Q: The target is a 2Fe-2S Rieske-type ferredoxin from Methanocella, possibly just one domain of it: MVYTKVAKTADIQPGTIKGFVIDGKKIAVANVDGQFFSIEDSCPHQKQPLSQGMMMGNVVMCLYHGYRVDLTTGESLNTANERVKTYPAKVEGDDILIDV

The starting nanobody, numbered sequentially rather than by an antibody scheme, is: QVQLQESGGGLVQPGGSLRLSCAASGLTISSYPMGWFRQAPGKEREFVAMIIILFDVTDYADSVKGRFTISRDNGKNTVYLQMDSLKPEDTAVYYCAAVRFTTGNLNYPSTYSSWGQGTQVTVSS

Backbone model:
């Protein structure tokens, strides 16, 4: 496992989600009430960036088709047995680190 | 200019029902997330329900789930909140709100850029 710094905690305010490219991978990082979660930044249905979506609690919704993903598990709320890849995230000091 | 006008509040006994209306002008309700929030005296404004008409998506606060229903009439450009099985703890000023240009969490009042003036709901024993 290799943790990579992606941002400062202050760069991703509670209730927001931002997209990053790390080692050629599109990753979305969300702040859910002070906890950070990271998922693949691609909607499974139409490949649109989830980082440009809207959050509802621990869920993010893609604005193109309304596809919804649980940020904590990567599971689709629209399609059974469909999921988006998740990446372990942690905070050290004021740095957000992702295991890509 | 966006205007949201709530109506339908009033006094009701516990177990009763009310339907709130939010008439919108200056925006098309089918194009923007819409929400209901409430504020009791001395408390912060809290999430009640939201609807994204374009995707037929709704969500509710746990405290009202199963009792309240958000709906709409696109022809009247109006969002509704049907409130059933009302309890004294539902007493509050209820606000309609819309999201115009920000991303964020739809459960947070700060995500909503347009607000109505509010309508009082009082549930008294």

A: Every structure and binding outcome discussed here is computed rather than measured.

Q: The first step puts alanine in place of the binder's Gly104 and serine in place of Asn105, both in CDR3. Is predicted binding stronger or weaker?

A: Neither; about equal. Alanine loses Gly104's backbone hydrogen bond to the target's Met55. Serine gives up contact with target Met56 but keeps asparagine's hydrogen bonds to the backbone of Gly15 and Gly57, and binder Tyr108 gains one to Gly15, perhaps compensating. Only improvements are carried forward, so the starting design remains the parent sequence.

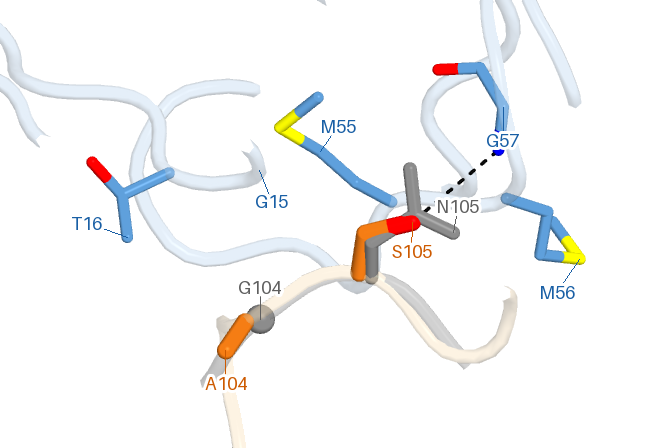
Alanine at 104 and serine at 105 near target Gly15, Met55 and Gly57, with old side chains gray, new ones orange and target residues blue. Dashes in these pictures mark polar contacts in a single prediction; the text goes by what most predictions agree on, which may be fewer bonds.

Q: Estimate the effect of serine in place of Thr102 with phenylalanine in place of Leu106, also in CDR3.

A: It likely impairs binding severely, and no reliable complex emerges. Thr102 only grazes the target's Met54, whereas Leu106 rests against Met54 and Met56 and forms a backbone hydrogen bond with Met55. Losing leucine's fit is the likelier cause, though neither mutation is tested alone.

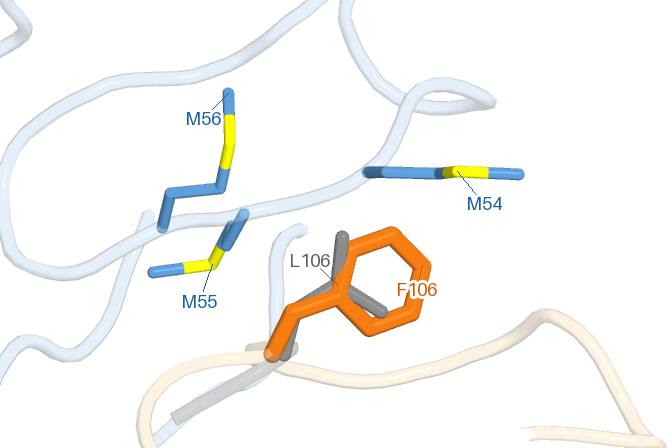
Phenylalanine at 106 beside target Met54, Met55 and Met56.

Q: True or false: lysine in place of CDR3's Tyr108 binds less tightly than the parent sequence.

A: True, far less tightly in the prediction, which finds no dependable pose. Tyrosine lies against the target's Pro14 and Gly15 and hydrogen-bonds to its Asp33. Lysine might seem a good partner for aspartate, but it probably cannot replace the flat ring.

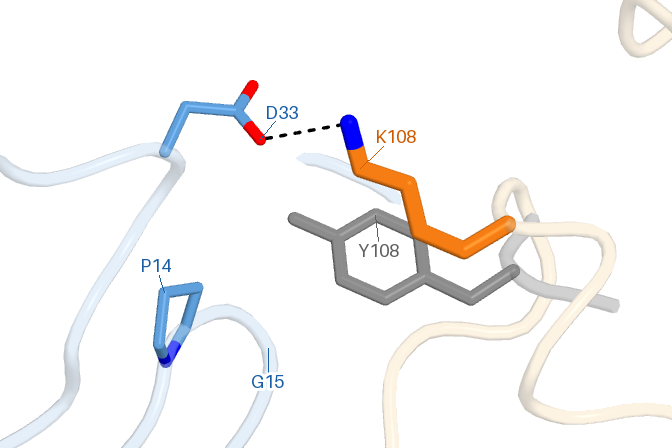
Lysine at 108 near target Pro14, Gly15 and Asp33.

Q: Does tryptophan in place of the binder's Phe55, in CDR2, weaken or strengthen the association?

A: It weakens the modelled association greatly, leaving the placement uncertain. Phenylalanine nestles against the target's Met61 and the loop from Leu63 to Gly66. Tryptophan is aromatic too, so its larger shape may be the problem.

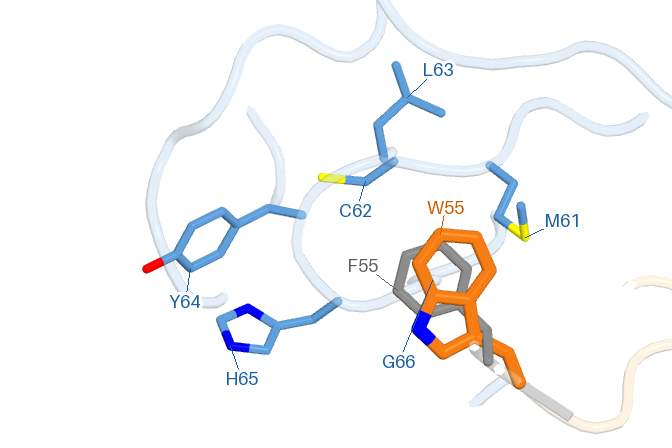
Tryptophan at 55 beside target Met61 and Leu63 through Gly66.

Q: Would I regret ordering tryptophan in place of Asn105 with lysine in place of Leu106?

A: Probably; predicted binding gets much worse, with no convincing pose. A bulky ring replaces the asparagine that bonds to the target's backbone, and a charge replaces the leucine between its methionines. Either could be responsible.

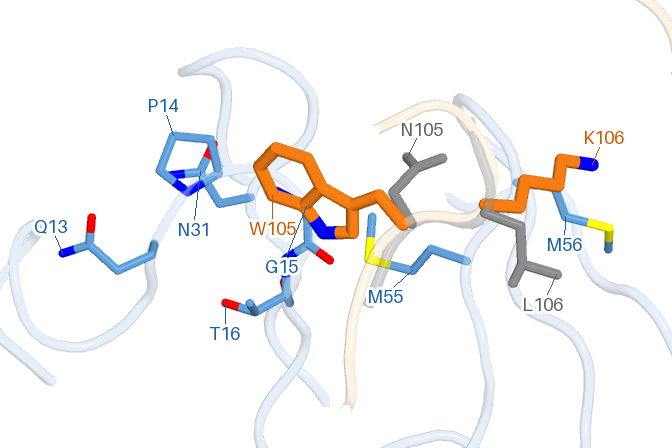
Tryptophan at 105 and lysine at 106, laid onto the earlier pose near target Gly15, Met55 and Met56.

Q: With leucine in place of Tyr108, is binding stronger or weaker?

A: Weaker, by prediction. Leucine only brushes the target's Pro14 and Gly15 and cannot hydrogen-bond to Asp33, while binder Asn105 loses contact with target Met56. Taken with lysine, this suggests that tyrosine's ring and hydroxyl offer more than a flexible or merely oily side chain.

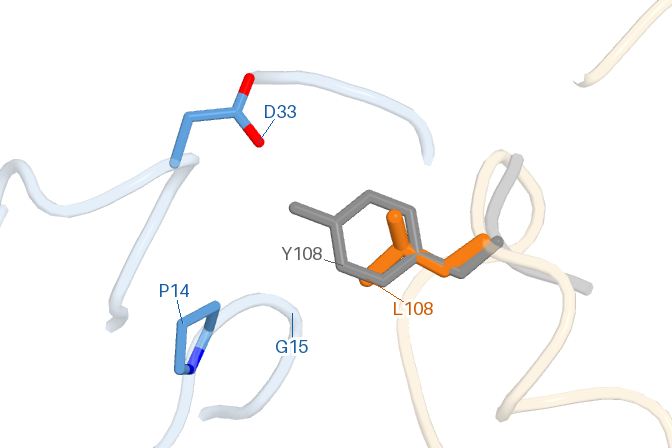
Leucine at 108 near target Pro14, Gly15 and Asp33.

Q: What is your estimate for lysine in place of Thr103, in CDR3?

A: It likely improves binding. Threonine touches just the target's Met54. Lysine keeps that contact, lies along Gln52 and hydrogen-bonds to its backbone, so the added reach and amino group plausibly explain the gain. This variant becomes the parent sequence.

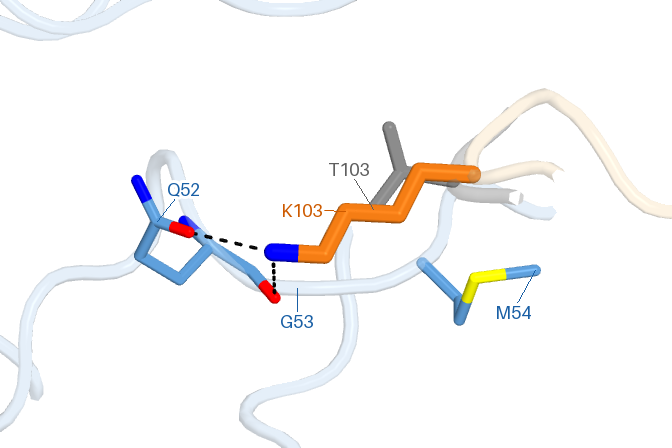
Lysine at 103 beside target Gln52, Gly53 and Met54.

Q: True or false: methionine in place of Phe55 with histidine in place of Gly104 loosens binding.

A: True, and the predicted loss is large. Methionine retains the target's Met61 and Leu63 but misses Tyr64, His65 and Gly66. Histidine meets target Thr16 but loses the backbone bond to Met55. Binder Ile52 also leaves target Met61, and new contacts from binder Asn107 apparently cannot compensate.

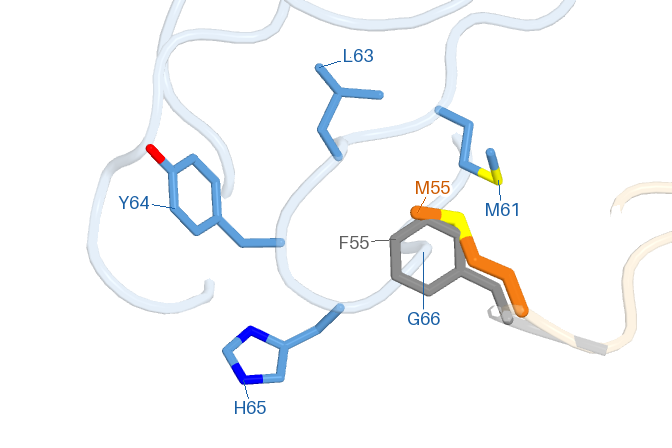
Methionine at 55 near target Met61 and Leu63 through Gly66.

Q: Does tryptophan in place of Asn105 with threonine in place of Asn107 weaken or strengthen the association?

A: It weakens it sharply in the model, and no trustworthy pose remains. Asn107 only skims the target's Met56 and Gly57. Both variants with tryptophan at 105 fare badly, hinting that it is too bulky beside target Gly15, though it never appears alone.

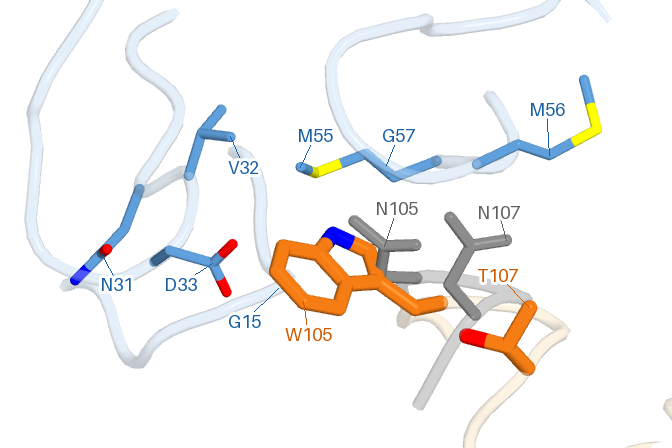
Tryptophan at 105 and threonine at 107 near target Gly15, Met56 and Gly57.

Q: Would I regret glycine in place of Phe55 with phenylalanine in place of Leu106?

A: Probably; computed binding is far worse, with no settled pose. Glycine removes the ring covering the target's Leu63 to Gly66 loop, while phenylalanine puts a wider, stiffer group by Met54 and Met56. Both hydrophobic anchors change, so blame cannot be divided.

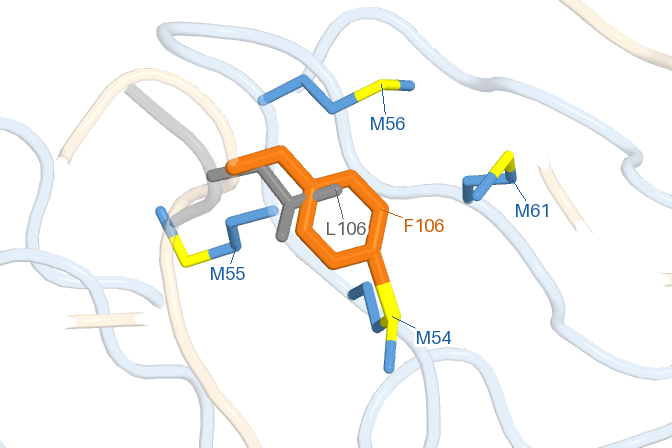
Phenylalanine at 106 near target Met54, Met56 and Met61.

Q: Stronger or weaker with valine in place of Phe55 and leucine in place of Gly104?

A: Much weaker, says the prediction, which cannot place the binder reliably. Valine is probably too short to cover phenylalanine's patch, and leucine may crowd the spot where glycine bonds to the backbone of target Met55.

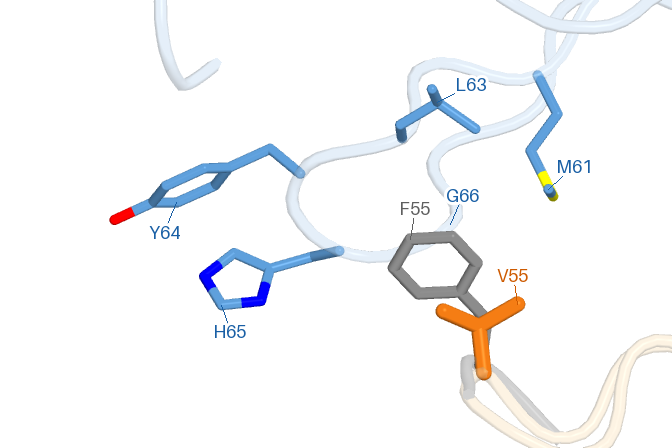
Valine at 55 near target Met61 and Leu63 through Gly66.

Q: Estimate the effect of serine in place of Thr102 with asparagine in place of Leu106.

A: It likely impairs binding badly, yielding no credible complex. Asparagine is about leucine's size but polar, presumably a poor match for the target's Met54 and Met56. Serine's share is again unknown.

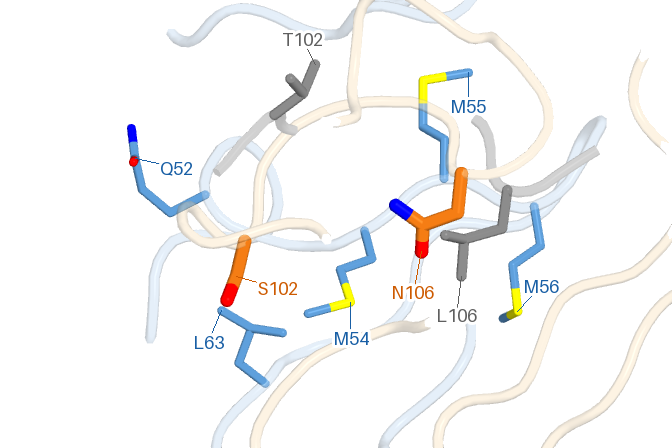
Serine at 102 and asparagine at 106 near target Met54, Met56 and Leu63.

Q: True or false: serine in place of Gly104 with glycine in place of Asn105 binds less tightly.

A: True; predicted binding falls steeply and the pose becomes uncertain. These positions hydrogen-bond to the target's Gly15, Met55 and Gly57. Since alanine and serine are tolerated here, having no side chain at 105 may loosen the loop, but serine at 104 could also contribute.

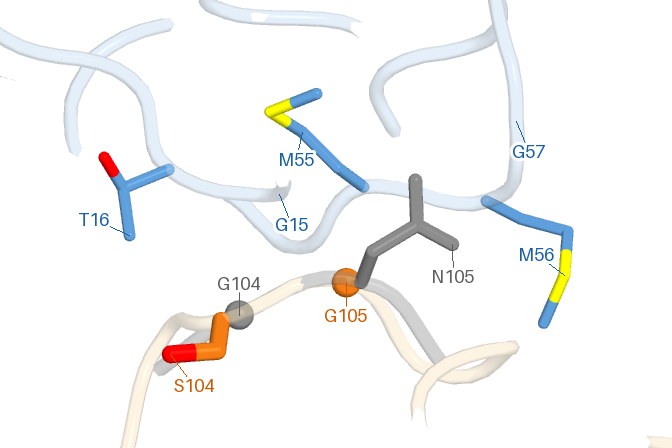
Serine at 104 and glycine at 105 near target Gly15, Met55 and Gly57.

Q: Does valine in place of the binder's Pro33, in CDR1, with methionine in place of Phe101, in CDR3, weaken or strengthen the association?

A: It strengthens the predicted association. Neither old residue touches the target steadily; now methionine meets its Met54 and valine grazes it. Binder Ile52 gains target Met56, and Lys103 bonds to the backbone of target Ile17, although binder Phe55 loses target Leu63 and Asn105 loses Met56. Better packing around the methionines may explain the gain. Both mutations join the parent sequence.

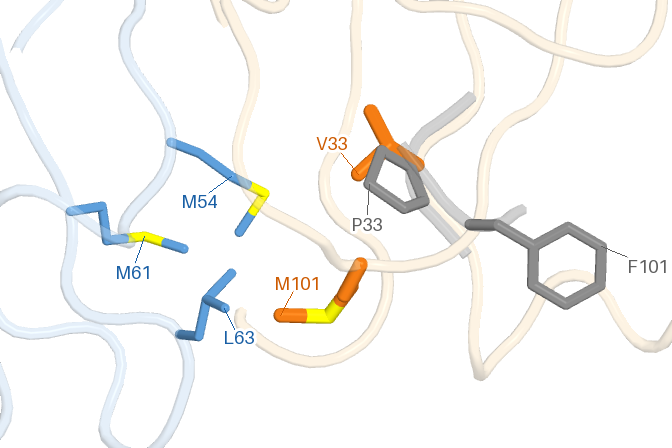
Valine at 33 and methionine at 101 near target Met54, Met61 and Leu63, with the old binder laid onto the new pose.

Q: Would I regret glycine in place of Val99 with tyrosine in place of Asn107, both in CDR3?

A: No, predicted binding improves. Position 99 has no steady target contact before or after. In the parent sequence, Asn107 touches target Met56 and bonds to Gly57's backbone; tyrosine trades that bond for packing against both. Binder Val33 settles on target Met54 as Met101 leaves it, and binder Phe55 regains target Leu63 and Tyr64. The ring may help, or glycine may reshape the loop. Both are kept.

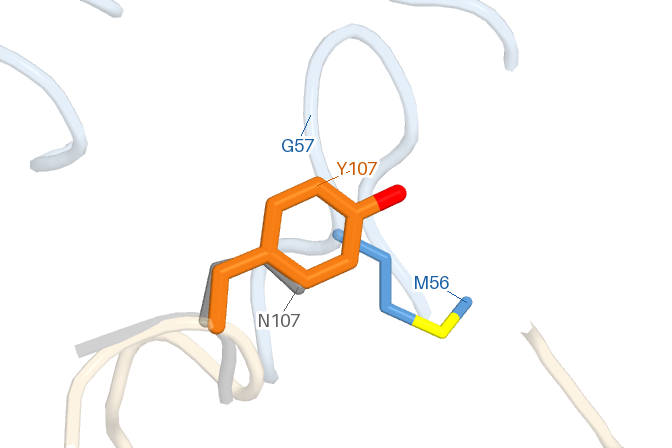
Tyrosine at 107 beside target Met56 and Gly57.

Q: Stronger or weaker with methionine in place of Asn105 and valine in place of Thr111, also in CDR3?

A: Weaker, as modelled. Methionine touches more of the target, namely Gly15 and Met55 through Gly57, but loses asparagine's hydrogen bond to Gly15. Binder Tyr108 loses its bond to target Pro14, and both 111 and Val33 withdraw from target Met54. Extra packing seemingly does not repay these losses.

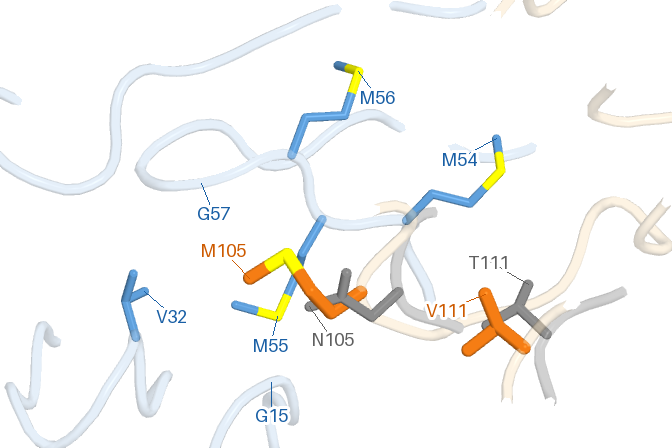
Methionine at 105 and valine at 111 near target Gly15 and Met54 through Gly57.

Q: What is your estimate for alanine in place of Phe55 with isoleucine in place of Thr102?

A: It likely impairs binding heavily. Alanine makes no steady target contact, and binder Val57 loses target Met56 and Arg68. Isoleucine, like threonine, only grazes target Met54, so the missing ring is the likelier cause.

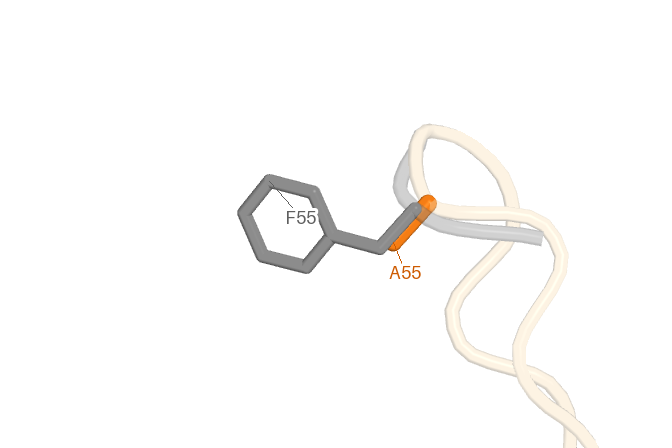
Alanine at 55, with the old binder laid onto the new pose and no target residue close enough to draw.

Q: True or false: arginine in place of Lys103 with alanine in place of Tyr107 binds less tightly.

A: True, according to the prediction. Arginine preserves lysine's contact with target Gln52 and its bonds to the backbone of Ile17 and Ser51. Alanine scarcely reaches target Met56 and misses Gly57, and binder Val57 also loses Met56. That points toward the lost tyrosine, without proving it.

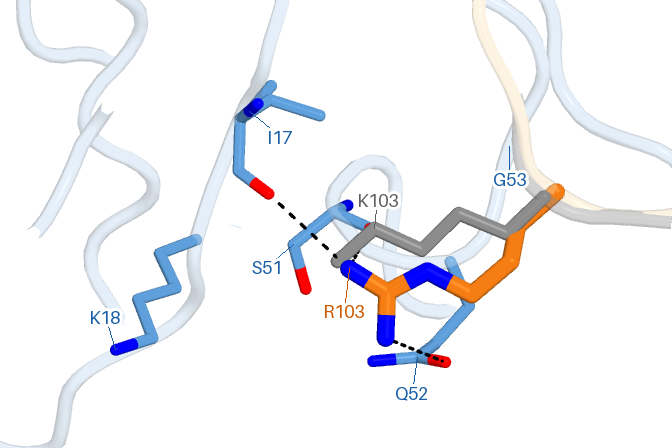
Arginine at 103 near target Ile17, Ser51 and Gln52.

Q: Which design comes out best?

A: The one carrying Val33, Gly99, Met101, Lys103 and Tyr107. It is predicted to bind far better than the start, with a confidently modelled interface: QVQLQESGGGLVQPGGSLRLSCAASGLTISSYVMGWFRQAPGKEREFVAMIIILFDVTDYADSVKGRFTISRDNGKNTVYLQMDSLKPEDTAVYYCAAGRMTKGNLYYPSTYSSWGQGTQVTVSS

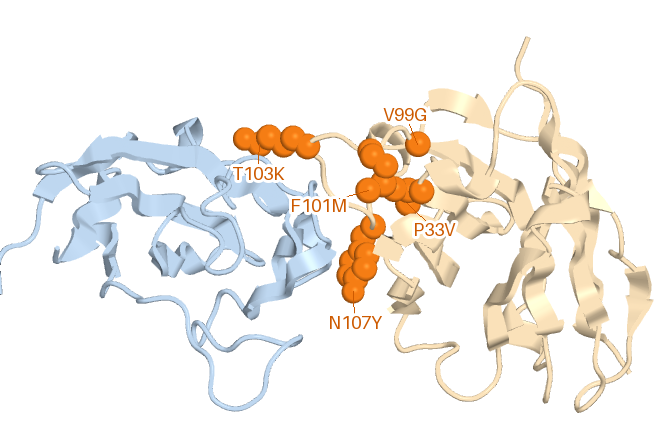
The final complex, with the target pale blue, the binder pale orange and side chains that differ from the start as orange spheres.

Q: What does this target want from a binder?

A: The predictions favor hydrophobic cover for its Met54, Met56 and Met61, supplied by binder Val33, Ile52, Val57, Leu106 and Tyr107, with phenylalanine at 55 spanning the target's Leu63 to Gly66 loop. They also favor hydrogen bonds to exposed target backbone: from binder Gly104 and Leu106 to Met55, from a long basic side chain at 103 to Ile17 and Ser51, from a small polar one at 105 to Gly15, and from tyrosine at 108 to Pro14.

They argue against replacing binder Phe55, Leu106 or Tyr108, shrinking Tyr107, or putting bulk at 104 or 105. Apart from Phe55 and Tyr108, those warnings rest on paired mutations and are less certain.